Side-chain preferences of a minibinder against FliS

A lone tryptophan lies among the aliphatic side chains of a largely helical site on FliS, a flagellar secretion chaperone from a Clostridia bacterium and the target of this 90-residue minibinder. Every structure and binding outcome described here comes from computation, with no experimental measurement behind it.

Target sequence: MSLAYNPYSQYKKQAVTTANPGKLLIMLFDGALKFSGRARLAIEENDIEQANNYIKKCQDIIDELTSSLNMDYEISKQLYPLYEYINHQFLQANIHKDTRFLDEADKLLRDFRATWLEASKIVKKSGGELGEQS

Starting binder: MSSKEEARKFTKEFFEEAKKNGVSKRDALIMLALYVMALQQLPPKEADKLAPRLQAILFEAVRKGAKLEDMPDVYKELMKIVEEFKKENQ

Folding the sequences together gives this model.
């Protein structure tokens, strides 16, 4: 599956104009996982400068996920601690240059991605039953 | 009782009920995602008013042992409530 949309700044502009929030979430999860993988390689090669750069990009994406939560919804208050935990794992990875913190962050990101992807399919099937052409 | 404590209590009770009825953690998470997607069709104040009705649908699904194949029907029930609310308040 292609990661065609992945500069952070382009995501911000698309988020303002896009009607499909589930697609935007999947793109953010994929972006964070991509940069986490690059950070892992950088840590393994002892390239501290690149490790810092990629982990910071991961944290920026988690910050975007967190800021996209509308705290006026009560359910968003349940999601906030989970995103905070992921961001903390990236912070710890950067401080310690230890890929085990990236592993923990990746595991949660993949679980969230899989959950939202499956939910999006279910919503689409429900809409497809009502109209074939939408 | 504050709405924050009610939301925290709902989440805990929902996962406990899912476990009791053999609904996997993954399937329970999918139901919560569908619930979030349904609530997000409404402004936050309206979503909060409707949340207990949608939560009741989730508990009923869990008590019936809902599986992945049941999720489209669960979502249709959630959206029926949301669409009725929109119609009455538009």
């Amino acid at each position: 599956m292609s990661l065609a949309y992945n500069p952070y700044s382009q995501y911000k502009k698309q988020a303002v104009t896009t009607a499909n929030p589930g697609k935007l979430l999947i793109m953010l999860f994929d972006g964070a996982l991509k940069f986490s993988g690059r950070a892992r390689l950088a840590i393994e090669e002892n390239d501290i400068e690149q490790a810092n750069n990629y982990i910071k990009k991961c944290q920026d994406i988690i910050d975007e996920l967190t800021s996209s939560l509308n705290m006026d919804y009560e359910i968003s208050k349940q999601l906030y601690p989970l995103y905070e935990y992921i961001n903390h794992q990236f912070l710890q990875a950067n401080i310690h240059k230890d890929t085990r913190f990236l592993d923990e962050a990746d595991k949660l990101l993949r679980d969230f991605r899989a959950t939202w992807l499956e939910a999006s399919k279910i919503v689409k099937k429900s809409g497809g039953e009502l109209g074939e052409q939408s | 009782m504050s709405s924050k404590e009610e939301a925290r209590k709902f989440t805990k009770e929902f996962f406990e009920e899912a476990k009791k009825n053999g609904v996997s953690k993954r399937d329970a998470l999918i139901m919560l995602a569908l619930y979030v997607m349904a609530l997000q069709q409404l402004p936050p104040k309206e979503a909060d008013k409707l949340a207990p009705r949608l939560q009741a649908i989730l508990f009923e699904a869990v008590r019936k042992g809902a599986k992945l194949e049941d999720m489209p029907d669960v979502y249709k029930e959630l959206m029926k409530i949301v669409e009725e609310f929109k119609k009455e308040n538009q």

Binder helix 2 initially lies against that tryptophan, W116, and against target I75, E118, A119, I122 and V123. Helix 3 meets the target at D72 to E74, while helix 4 covers I122, V123 and S126. Each variant is made from, and compared with, the best design so far, called the parent.

The likely effect of Y75→K is a drop in predicted binding strength. In helix 4, the tyrosine rests against target V123, whereas the lysine variant cannot be placed reliably on the target. A broad ring may suit this nonpolar spot better than a flexible, charged chain. The parent stays.

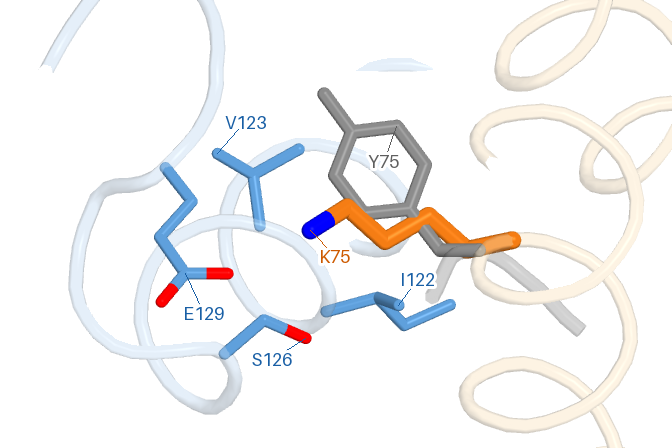
Y75→K, with the old side chain in gray, the new one in orange, and target I122, V123, S126 and E129 in blue. Dashes in these pictures mark polar contacts in a single prediction; some don't hold up in repeat predictions, and the text doesn't count them.

If K4→S were made, binding would be expected to improve. This helix 1 position grazes target E74 and K77 as lysine, and E74 and Q78 as serine. Removing a positive charge near K77 may help, though such marginal contacts explain little. The swap is carried forward.

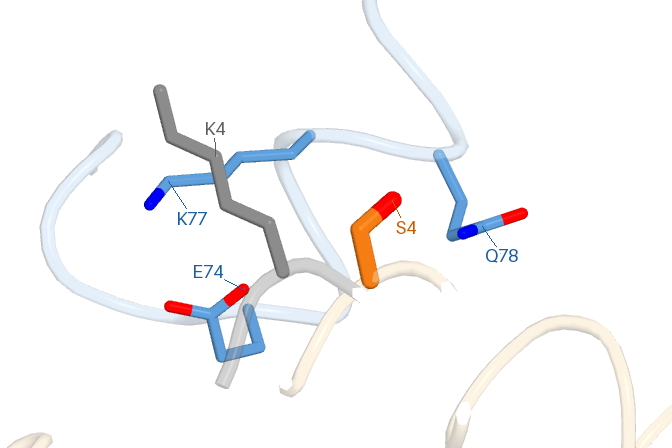
K4→S beside target E74, K77 and Q78.

The P44→L + Y75→H variant is predicted to bind far less tightly than the parent. Binder P44, in helix 3, sits against target D72 and Y73, and Y75 against V123; with both replaced, no dependable arrangement emerges. The loss cannot be assigned to either swap, and neither is kept.

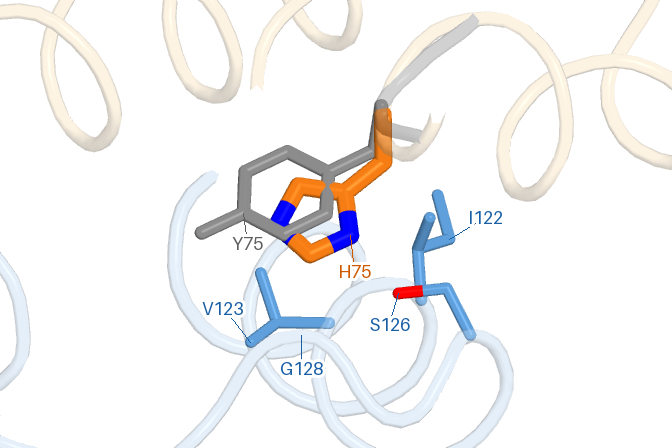
Y75→H, with the variant laid onto the parent's pose, near target I122, V123, S126 and G128.

If D48→N is made, the binder is expected to bind much better. The helix 3 aspartate holds a negative charge close to target E74. Asparagine, similar in size but neutral, keeps that contact and forms hydrogen bonds with the backbone of D72 and E74. Trading repulsion for hydrogen bonding plausibly explains the gain, and this variant becomes the parent.

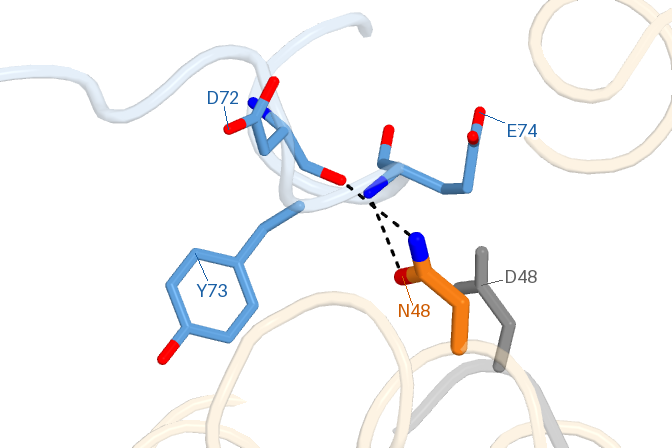
D48→N with target D72, Y73 and E74.

The predicted effect of L29→K is that binding gets stronger. Leucine at this helix 2 position only brushes target T115, while lysine reaches D111 and forms a salt bridge. Binder K76 also gains a salt bridge, with target E129. Better charge pairing is a reasonable explanation, and the lysine is retained.

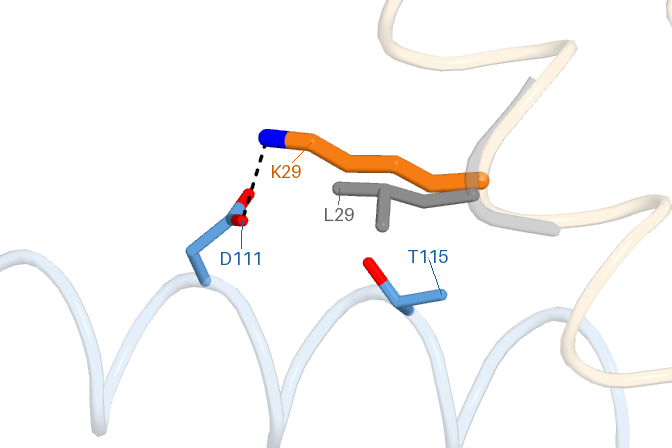
L29→K near target D111 and T115.

If L34→W were made, binding would be expected to suffer severely. The helix 2 leucine fits against target A119 and I122. Tryptophan keeps both and adds a hydrogen bond to the A119 backbone, but the binder loses its contacts with target K77 and E129. The bulky ring may shift how the binder sits, at a cost the new bond cannot repay. Leucine stays.

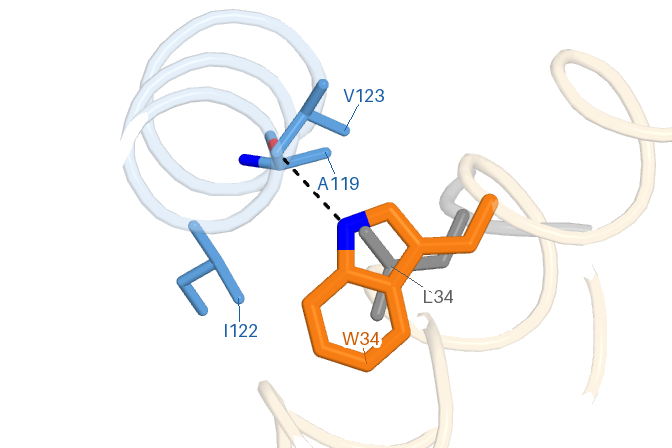
L34→W against target A119, I122 and V123.

The L39→I variant is modelled as binding about as tightly as the parent. In helix 2, leucine skims target Y73 and I75, and isoleucine only Y73. Elsewhere, a backbone hydrogen bond to Y73 appears while one to target Q78 disappears, so the changes may cancel. The swap is not kept.

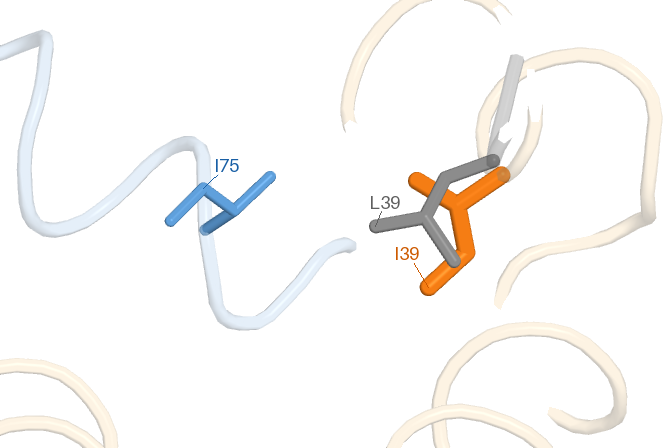
L39→I beside target I75.

If A7→L is made, the binder is predicted to bind about equally well. The helix 1 alanine already touches target Q78 and shares a backbone hydrogen bond with it. Leucine preserves both and reaches E74, a gain perhaps offset by lost contacts with target K77 and E129. Alanine remains.

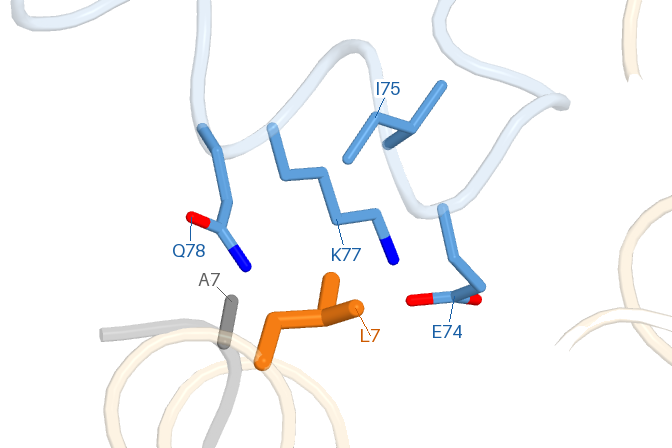
A7→L among target E74, I75, K77 and Q78.

The expected effect of M71→L is that binding gets neither stronger nor weaker. Either side chain lies against target I122 from helix 4, suggesting that two nonpolar residues of similar size do the same job here. The parent is unchanged.

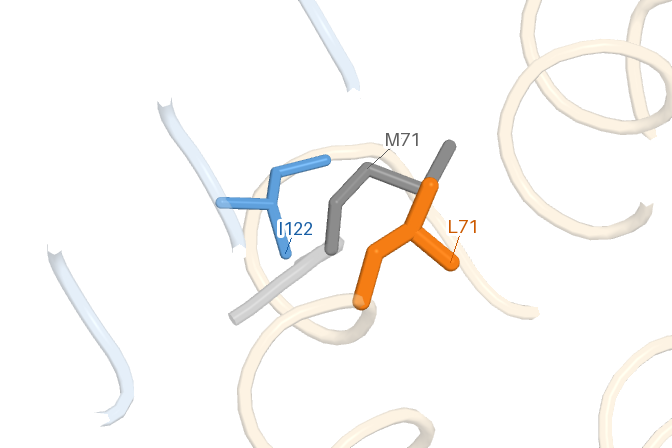
M71→L against target I122.

If I30→V were made, predicted binding would be much the same. Valine, one carbon smaller, maintains this helix 2 contact with target E118. Among the accompanying shifts, binder M37 leaves target V123 and binder P72 gains K125, apparently with little net effect. Isoleucine is kept.

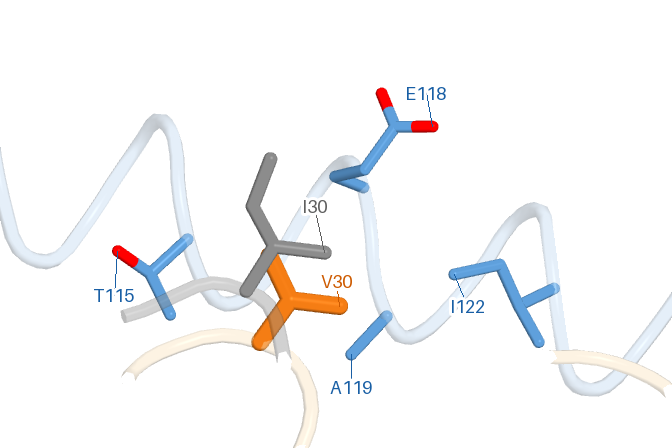
I30→V with target T115, E118, A119 and I122.

The R8→Y + P72→R variant has about the same computed binding strength as the parent. Position 8, in helix 1, stays at the fringe of target Q78 and P81. In helix 4, proline touches target I122 and has a backbone hydrogen bond to S126, whereas arginine lies along K125 and S126. This looks like an even exchange, though opposing effects could be hidden in the pair. Neither swap is adopted.

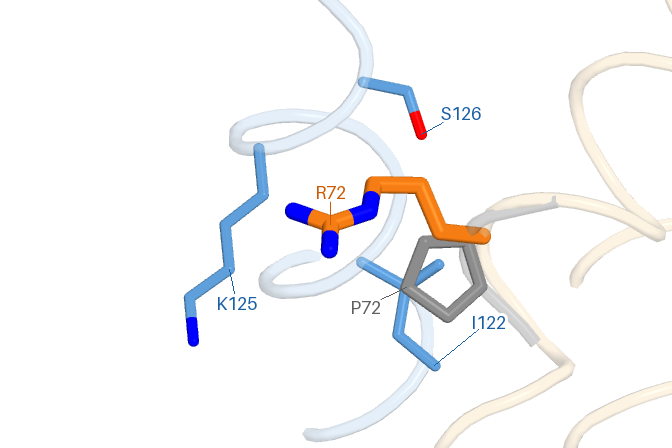
P72→R near target I122, K125 and S126.

If V36→I + P72→V is made, the binder is expected to bind better. In helix 2, V36 contacts only target I75, while the larger isoleucine also reaches L79 and W116. V72 exchanges the proline's contacts for packing against target K125 and S126. Fuller occupation of the hydrophobic patch is an attractive explanation, but neither swap is tested alone. Both enter the parent.

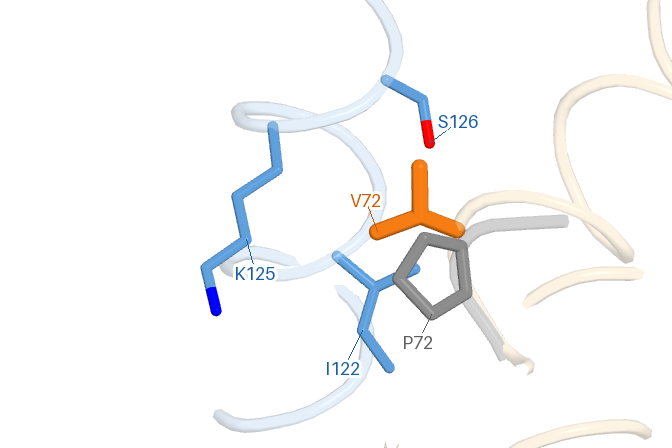
P72→V near target I122, K125 and S126.

The predicted effect of L54→Y is little change in binding. Neither residue makes a lasting target contact from this helix 3 position. Binder A7 and T11 gain hydrogen bonds to target Q78 without evident benefit, and leucine stays.

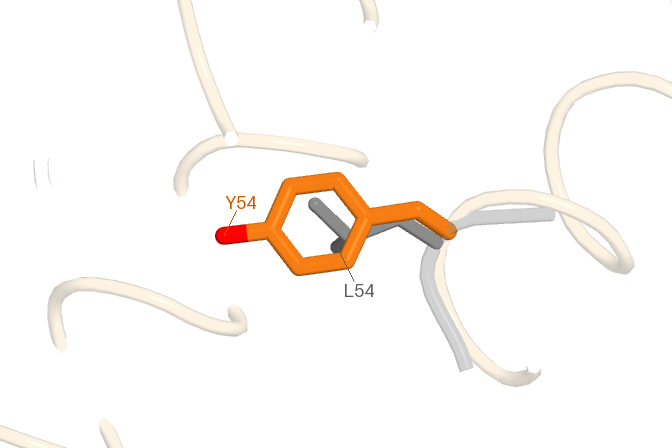
L54→Y, with no target residue close enough to be drawn.

If M71→L were made in this newer parent, modelled binding would again be largely unaffected. Contact with target I122 persists, and added contacts elsewhere with target Q78 and A119 seem to count for little. Methionine remains.

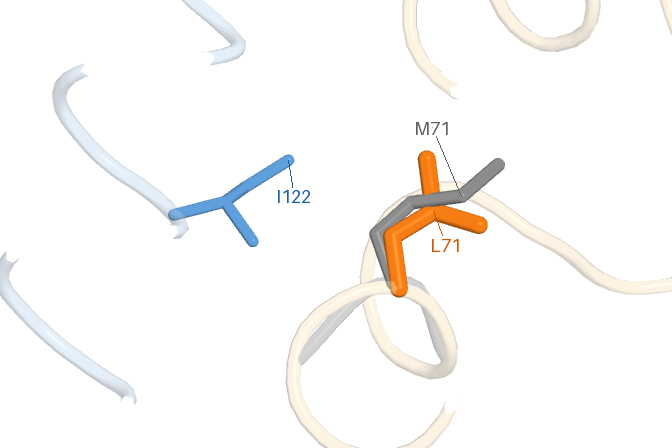
M71→L in the newer parent, beside target I122.

The T11→V variant is predicted to bind about as tightly as the parent. Replacing a hydroxyl with a methyl lets this helix 1 residue graze target I75 as well as Q78, but both contacts are probably too slight to matter. Threonine is kept.

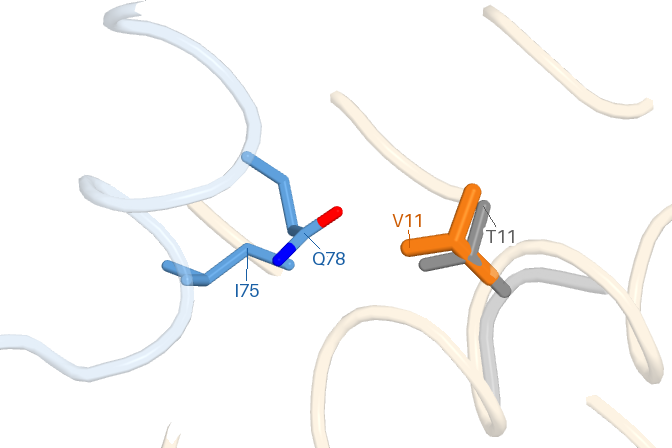
T11→V near target I75 and Q78.

If A33→G is made, the binder is expected to bind worse. The alanine methyl presses against target W116, while glycine hardly reaches W116 or A119. Lost packing may be responsible, as may glycine's tendency to loosen a helix, here helix 2. The swap is dropped.

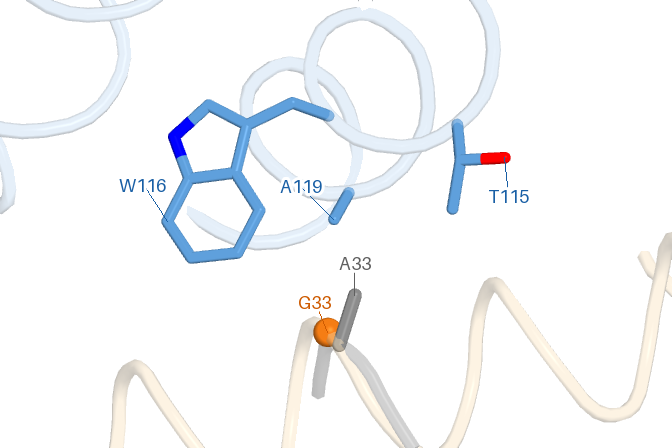
A33→G facing target T115, W116 and A119.

The best design overall carries K4→S + L29→K + V36→I + D48→N + P72→V. It is predicted to bind far better than the starting binder, and its interface is modelled with confidence.

Final binder: MSSSEEARKFTKEFFEEAKKNGVSKRDAKIMLALYIMALQQLPPKEANKLAPRLQAILFEAVRKGAKLEDMVDVYKELMKIVEEFKKENQ

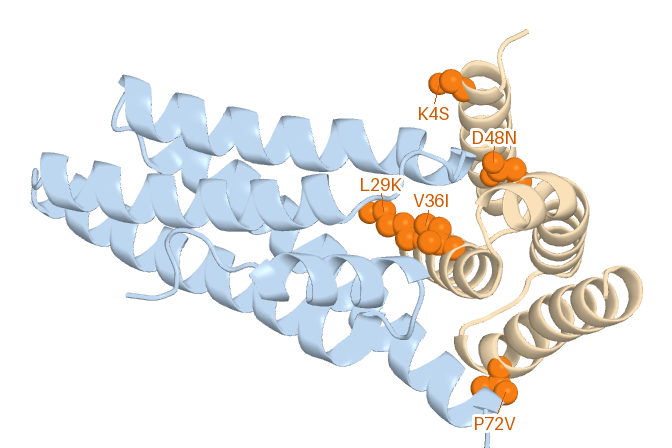
The final complex, with the target in pale blue, the binder in pale orange, and side chains that differ from the start as orange spheres.

Against this target, the predictions favor a closely fitted nonpolar face on binder helix 2, where A33, L34, I36 and M37 together cover target I75, L79, W116, A119, I122 and V123. Size appears to matter in both directions, since glycine at 33 and tryptophan at 34 are each disfavored. On helix 4, the predictions favor keeping Y75 against target V123 and accept either methionine or leucine at 71. I36 and V72 are supported only as a pair.

Around this core, the predictions favor attention to charge: a neutral hydrogen-bonding amide at binder 48 beside target E74, lysine at 29 opposite target D111, and serine over lysine at 4. The swaps tried at binder 7, 11, 30, 39 and 54 offer little. The predictions argue against an acid at 48, great bulk at 34, loss of the methyl at 33, lysine at 75, and the combination of leucine at 44 with histidine at 75.